# Changing a minibinder against a Methanoplanus KaiC-like protein

The target is a KaiC-like domain-containing protein from Methanoplanus.

Target sequence: MSRSFSDNSLVLILSNAMDLKEENVALTSVLSRNNYNVVIITSNLPASILTKEYESKGIEMKNVYFIDLITRYALGSNPGNSDSVQYVSTPENLTEIGIAITKLLNNIENDRIVFLFDSVTSMLIYTSSDKITRFLHFIVNKIRLKNSKGIFMATGGGINPALLMQLRTFVDAVIEDKEEIDDFFSS

Starting binder sequence: MRNMSEADRALLEFIDEVESPEPYQEFFDGLFDELDRRGPGRVTLEEYDEIELRLLERTKRKFQ

Co-folded model of the target and the binder:
């Protein structure tokens, strides 16, 4: 069955909590190798930790960007924004996340952009399902209208059924088998 | 800069001009609600730009 990322703008990846970091690294690796600019919206792990993981795996970092939702909140420090990293004050500040997404969509020079949300499940620790749903409608429309792509990572057990159904409705494809990642995203 | 729409440019300028969080929180709440009401995939690029500009105008009037 020839499913590929080139034919699907929005993808939901359902995994378990123990696999999230490995799947983030695998996704970023295959996307970077396929010349995507990868924007990681991370509430699961700080950008500094993900950077070390990516470098240890030999991932080319020139095409990797972060919207870090957790460093300022959890670590109490503000490292300062750069061309490649935007630090949001708290993971519940959906307004700042939206601003950061808009800035990156307009500043990255080509339209081969993918937003990787790691993860919807970890964002729910900090904000309600109702707020996430409204934010996701904004994000889905913005991504599609700007001809970019989005990947939403989630754990099936960590999301209430109503939100999970909305995510399934919003996306073009759902991946539940991590072994499909390399083939699906190689285009 | 790549293909920044007039709406996105106006939004970024508005964000830079506002000294408190309340106006842009009001703007984004309105935007989130409007897009949620219309549903996913129900908005063209032209309609999206019009919604953003209308909500920016409304927000500026409220916080003048």
């Amino acid at each position: 069955m020839s499913r590929s990322f080139s034919d699907n703008s929005l993808v939901l990846i359902l995994s378990n909590a123990m696999d999230l970091k490995e799947e983030n690294v695998a996704l970023t690796s295959v996307l970077s190798r396929n010349n995507y600019n990868v924007v990681i919206i991370t509430s699961n792990l700080p950008a500094s930790i993900l950077t070390k993981e990516y470098e240890s795996k030999g991932i080319e970092m020139k095409n990797v960007y972060f919207i870090d939702l957790i460093t300022r909140y959890a670590l109490g420090s503000n490292p300062g924004n750069s061309d490649s990293v935007q630090y949001v004050s708290t993971p519940e500040n959906l307004t700042e996340i939206g601003i950061a997404i808009t800035k990156l969509l307009n500043n990255i020079e080509n339209d081969r952009i993918v937003f990787l949300f790691d993860s919807v499940t970890s964002m729910l620790i900090y904000t309600s399902s109702d707020k996430i749903t409204r934010f996701l409608h904004f994000i889905v429309n913005k991504i599609r209208l700007k001809n970019s792509k989005g990947i939403f990572m989630a754990t099936g057990g960590g999301i209430n059924p109503a939100l999970l159904m909305q995510l399934r409705t919003f996306v073009d494809a759902v991946i539940e088998d991590k072994e499909e990642i390399d083939d699906f995203f190689s285009s | 800069m790549r293909n920044m729409s007039e709406a996105d440019r106006a939004l970024l300028e508005f964000i830079d001009e506002v000294e408190s969080p309340e106006p842009y929180q009001e703007f984004f709440d309105g935007l989130f609600d409007e897009l949620d009401r219309r549903g996913p995939g129900r908005v063209t690029l032209e309609e999206y730009d019009e919604i953003e500009l209308r909500l920016l105008e409304r927000t500026k009037r409220k916080f003048q």

Every structure and binding effect described here was computed, not measured.

## Trial 1

The R2→M + F28→V + G41→A variant showed reduced predicted binding. No reliable complex emerged. Binder loop residues R2 and G41 had only grazed the target, whereas F28, in helix 2, had packed against target T95, G98, I99 and F138. Shrinking that ring was the likeliest cause, though it was not tested alone.

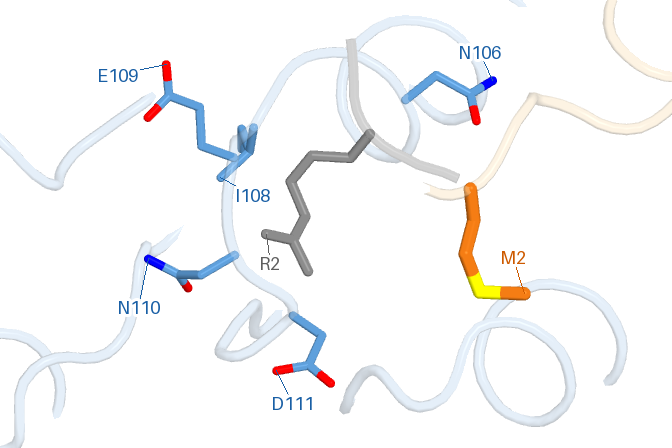
R2→M, overlaid on the earlier pose near target N106 and I108 to D111, with the old side chain gray, the new one orange and target residues blue. Only one of the repeated predictions is pictured each time, with dashes for its possible hydrogen bonds; a bond that most other predictions lack is treated as absent in the text.

## Trial 2

With D8→E + P40→V, binding was predicted to be far better. In binder helix 1, the longer E8 kept the salt bridge to target K142, gave up the one to K146 and reached T102. In the loop after helix 2, V40 retained proline's contacts with target H137 and F170 and added V140, while the backbone of binder G39 hydrogen-bonded to target N141. Either change could have driven the gain, and both entered the baseline.

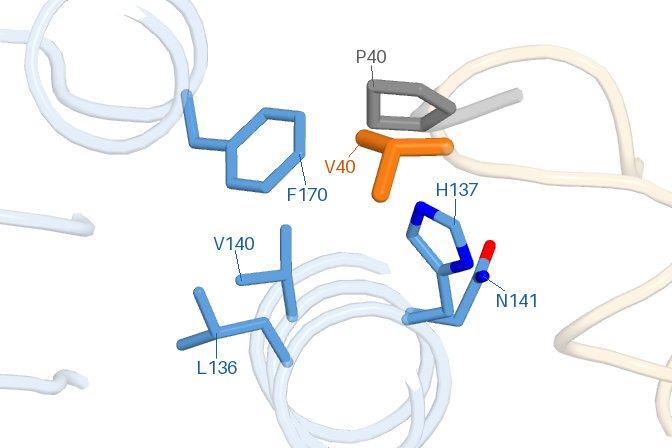
P40→V beside target H137, V140, N141 and F170.

## Trial 3

After L35→F, the complex was expected to form far less readily, and no dependable pose was found. Binder L35, in helix 2, had rested against target F138 and N141. Phenylalanine is also hydrophobic, so its larger, rigid shape was probably the obstacle.

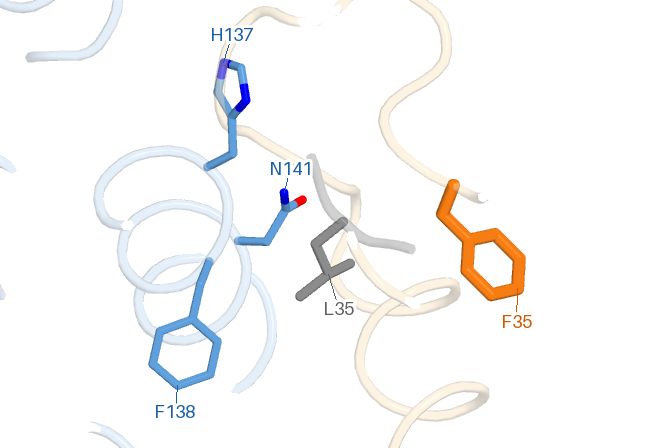
L35→F, overlaid on the earlier pose near target H137, F138 and N141.

## Trial 4

The binder carrying Y24→A + L55→N was predicted to bind far more weakly than the baseline. Y24, in helix 2, had covered target I99, which alanine scarcely reached. Position 55 made no lasting target contact with either residue, but asparagine may have destabilized helix 3.

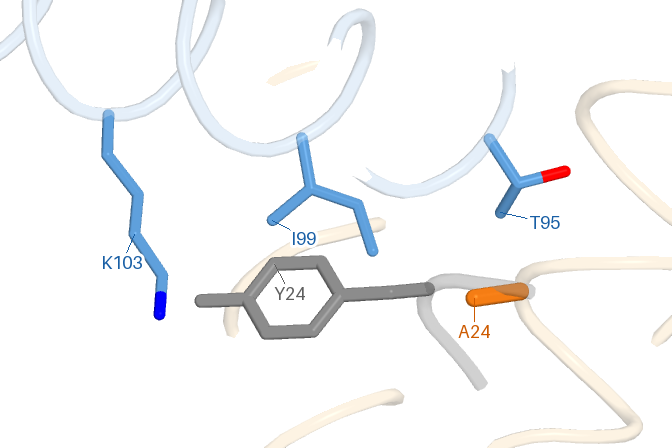
Y24→A near target T95, I99 and K103.

## Trial 5

In the model, E8→D + F32→V left the binder much worse at binding. Its placement became uncertain. The first change reversed the lengthening that had accompanied contact with target T102. The second removed a helix 2 ring lying against target L94, T95 and F138, a surface that valine was probably too small to cover.

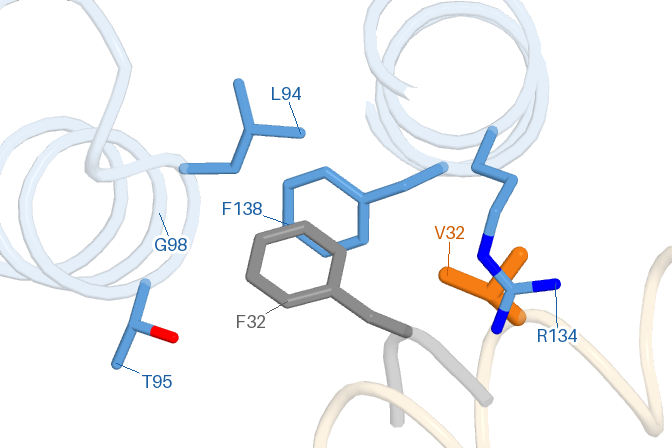
F32→V near target L94, T95 and F138.

## Trial 6

L12→H + V40→I + T44→L sharply reduced predicted affinity. The model gave no trustworthy complex. Binder L12, in helix 1, had packed against target T102, K103 and N106, V40 had met H137, V140 and F170, and loop residue T44 had just brushed L145. Histidine's polarity or isoleucine's extra bulk might have disturbed these contacts.

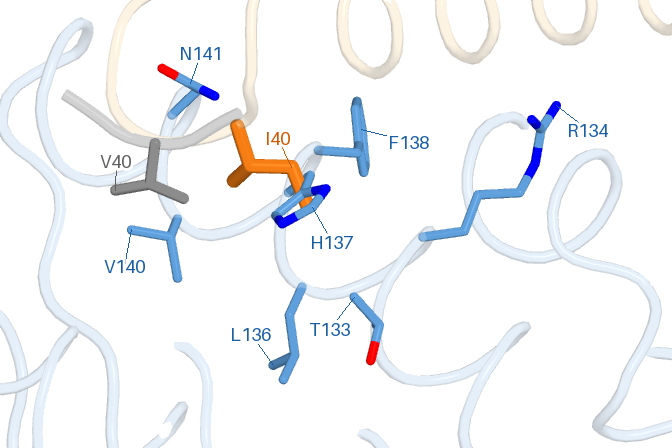
V40→I, overlaid on the earlier pose near target H137, V140 and N141.

## Trial 7

The M4→L variant showed improved predicted binding. In the binder's N-terminal loop, leucine touched the same target residues as methionine: T102, L105 and N106. Its neighbor N3, however, now packed against target L105 and hydrogen-bonded to the backbone of I108 and N110. The less flexible leucine may have helped seat the loop. L4 joined the baseline.

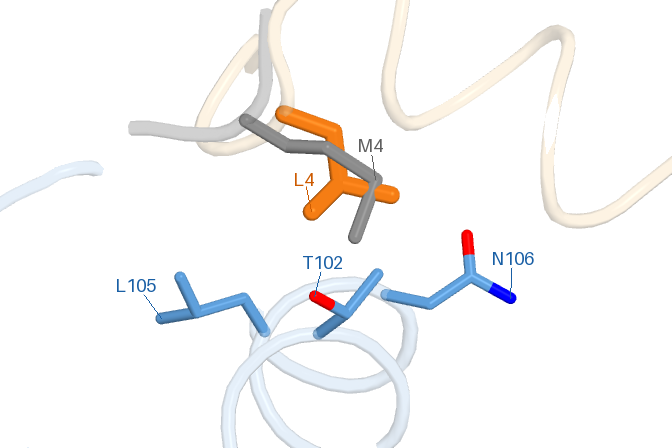
M4→L beside target T102, L105 and N106.

## Trial 8

With R2→K + E26→D + D36→Y, binding was likely to be better, according to the model. Binder positions 2 and 26 had no persistent target contact before or after. In helix 2, Y36 traded aspartate's hydrogen bond to target H137 for packing across T133, R134 and H137. This broader coverage was a plausible, though not isolated, source of the gain. All three changes were carried forward.

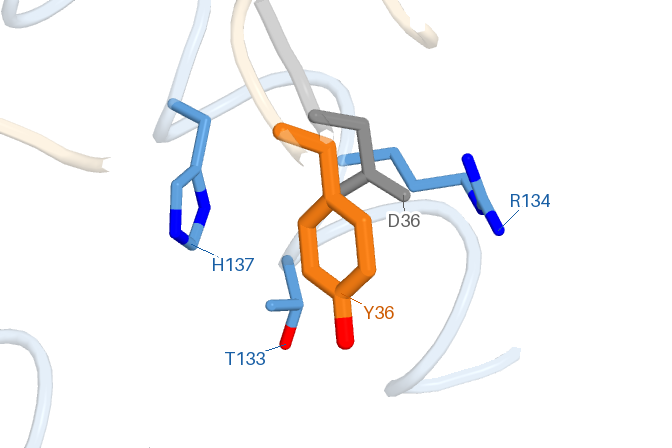
D36→Y beside target T133, R134 and H137.

## Trial 9

After Q25→Y + D29→L + L35→T, the complex was expected to form much less readily. No convincing pose remained. Binder Q25 and D29, in helix 2, had only skimmed target T95, while L35 had packed against F138. Threonine is smaller and more polar than leucine, and together with trial 3 this suggested that position 35 needed a close hydrophobic fit.

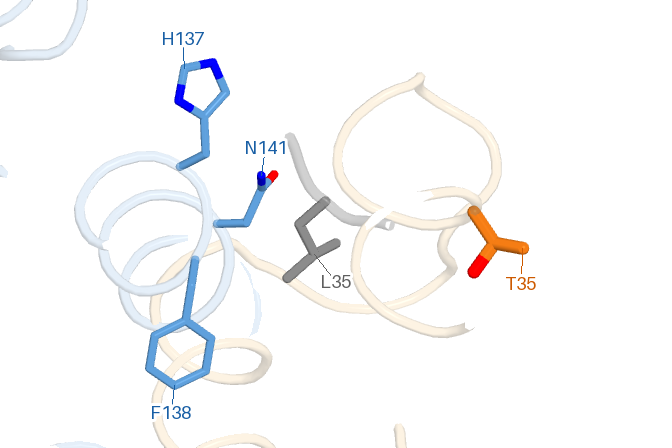
L35→T, overlaid on the earlier pose near target H137, F138 and N141.

## Trial 10

The K2→E + L12→A binder was predicted to bind much more weakly than the baseline. Alanine kept leucine's contact with target N106 but lost T102, as did binder E8. E2 made only a glancing contact with target K146. The shortened side chain probably loosened helix 1, although the charge reversal may also have contributed.

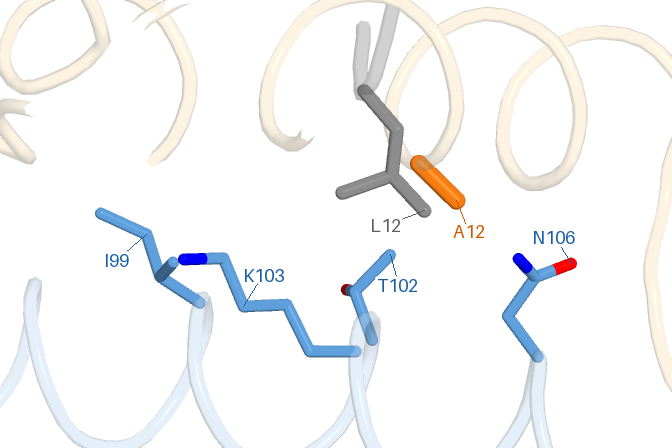
L12→A near target T102, K103 and N106.

## Trial 11

In the model, L11→I + G41→S + Y48→K left the binder far worse at binding. It could not be placed reliably. Binder L11 and G41 had been marginal contacts, but Y48, in helix 3, had lain against target K142, L145 and K146. Lysine removed the ring and brought a positive charge toward those lysines, plausibly causing repulsion.

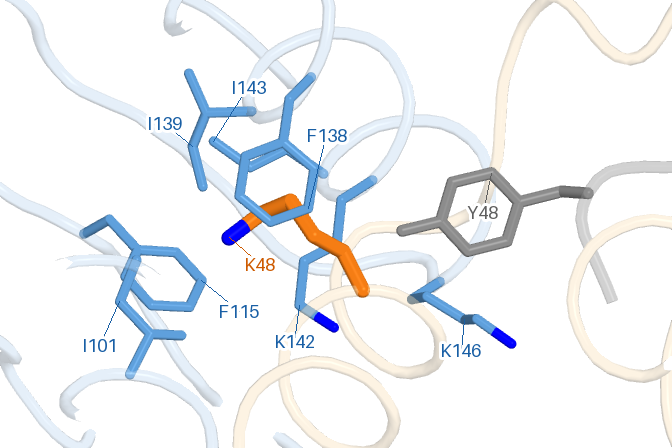
Y48→K, overlaid on the earlier pose near target F138, K142 and K146.

## Trial 12

E8→Q + D29→L + L31→Y greatly lowered predicted affinity. No pose was well supported. Neutral glutamine could not reproduce binder E8's salt bridge to target K142, and tyrosine may have crowded the spot where helix 2's L31 met target F138. D29 had been peripheral, but the three effects could not be separated.

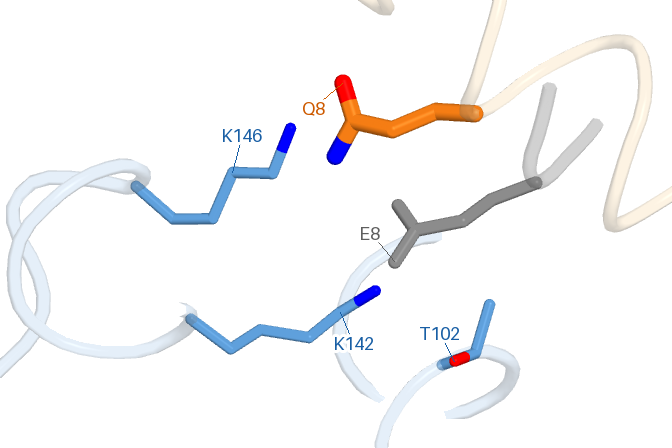
E8→Q near target T102, K142 and K146.

## Trial 13

The D33→Y variant showed greatly reduced predicted binding. The model no longer settled on a complex. Binder D33, in helix 2, had formed a salt bridge with target R134. Since this was the only change, the loss of that charge pair, the added bulk or both were probably responsible.

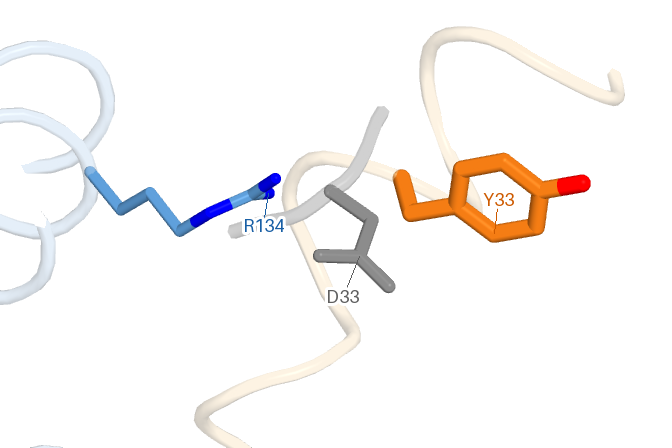
D33→Y, overlaid on the earlier pose near target R134.

## Trial 14

With S5→E + D49→T, binding was predicted to be poorer. Threonine removed the salt bridge from binder helix 3 to target K146, and loop position 5 lost its faint contact with the same lysine. Binder E8 picked up K146, but N3 lost its hydrogen bonds to the target backbone, so the cost may have been spread across both regions.

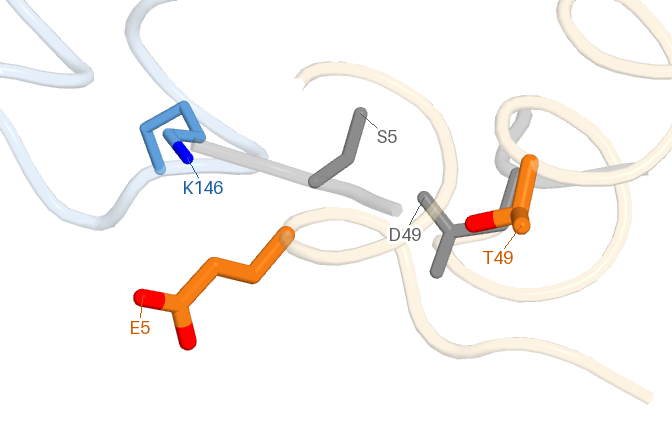
D49→T and S5→E near target K146.

## Trial 15

After Y36→F, the complex was expected to form less readily. Phenylalanine still touched target H137 but no longer T133 or R134. Only a hydroxyl had been removed, which suggested that it extended or positioned the ring's packing, even though no hydrogen bond from it was evident.

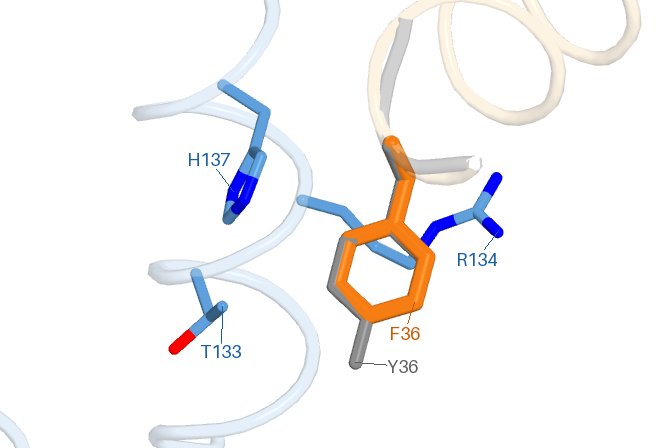
Y36→F beside target T133, R134 and H137.

## Trial 16

The L4→Y + G41→S + Y48→H binder was predicted to bind far more weakly than the baseline. Y4 hydrogen-bonded to target N106 but left T102 and L105, and binder N3 lost its bonds to the target backbone. H48 retained only target L145, and S41 made no lasting contact. The new polar bonds apparently did not repay these losses.

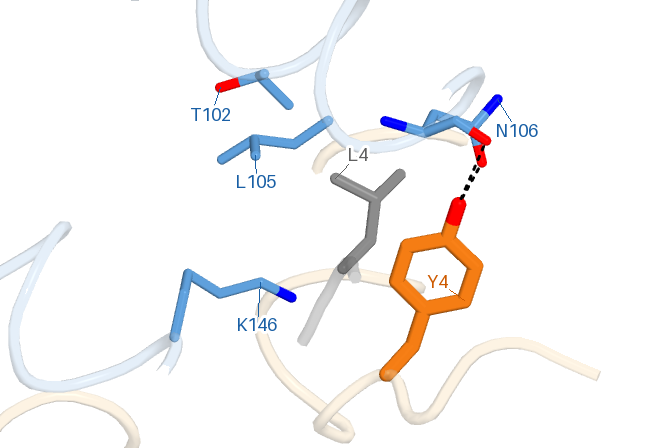
L4→Y near target T102, L105 and N106.

## Trial 17

In the model, Y24→I + F32→K + D49→S left the binder much worse at binding. No credible pose was obtained. The changes removed binder Y24's ring from target T95, E96 and I99, and D49's charge from beside K146. They also put lysine where F32 had met target L94, F135 and F138, and burying a charge there would probably be costly.

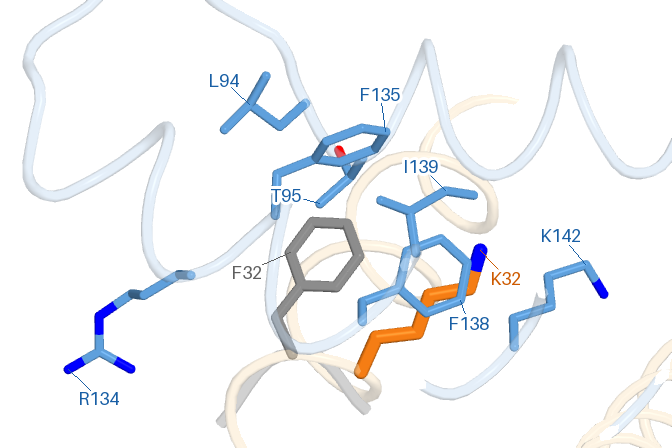
F32→K, overlaid on the earlier pose near target L94, F135 and F138.

## Trial 18

L45→F strongly reduced predicted affinity. Binder L45, in helix 3, had packed against target L145 and K146. With phenylalanine, the binder adopted a different pose, in which the ring met F138, N141, K142 and L145. The larger side chain probably did not fit the original arrangement.

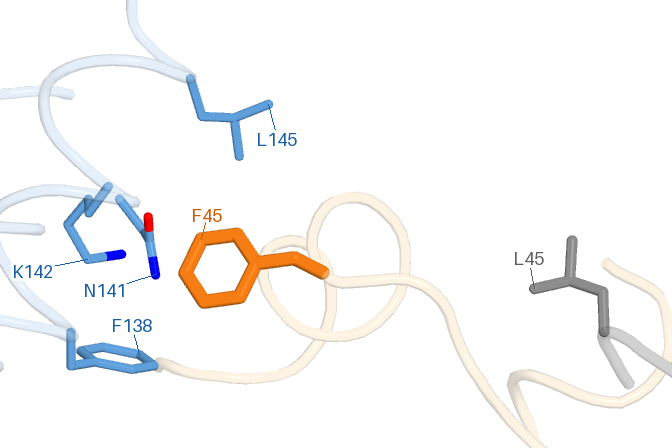
L45→F near target F138, N141, K142 and L145, with the old binder overlaid on the new pose.

## What the predictions favor

The best design was that of trial 8, carrying R2→K + M4→L + D8→E + E26→D + D36→Y + P40→V. It was predicted to bind far better than the starting binder, with a confidently modelled interface.

Final binder sequence: MKNLSEAERALLEFIDEVESPEPYQDFFDGLFDELYRRGVGRVTLEEYDEIELRLLERTKRKFQ

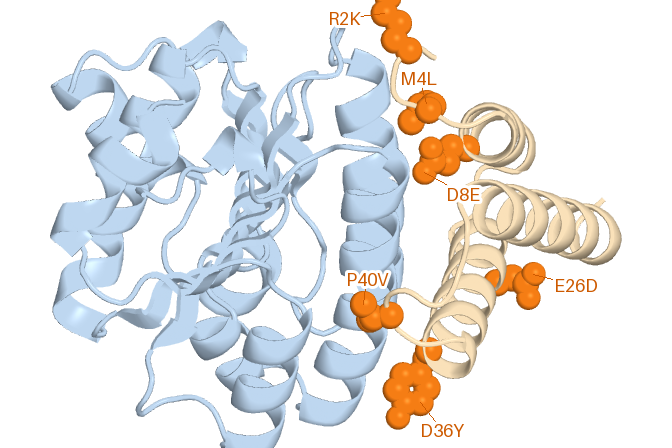
The final complex, with the target pale blue, the binder pale orange and the side chains that differ from the start as orange spheres.

The predictions favored a closely fitted hydrophobic center, with binder F28, L31, F32 and L35 around target F138, and Y24 over I99. Around it, they favored leucines at binder positions 4 and 12 near target T102 and N106, with N3 bonding to the target backbone. Binder V40 suited target V140 and F170, tyrosine outperformed phenylalanine at position 36, and L45 and Y48 covered target L145.

Acidic binder residues complemented the target's positive charges: E8 with K142, D33 with R134 and D49 with K146.

The predictions argued against phenylalanine at binder positions 35 and 45, and against tyrosine at 33. They also disfavored shrinking the contacting rings, removing those acids, or placing lysine at 32 or 48, although that evidence came from combined changes and was less certain for any one position.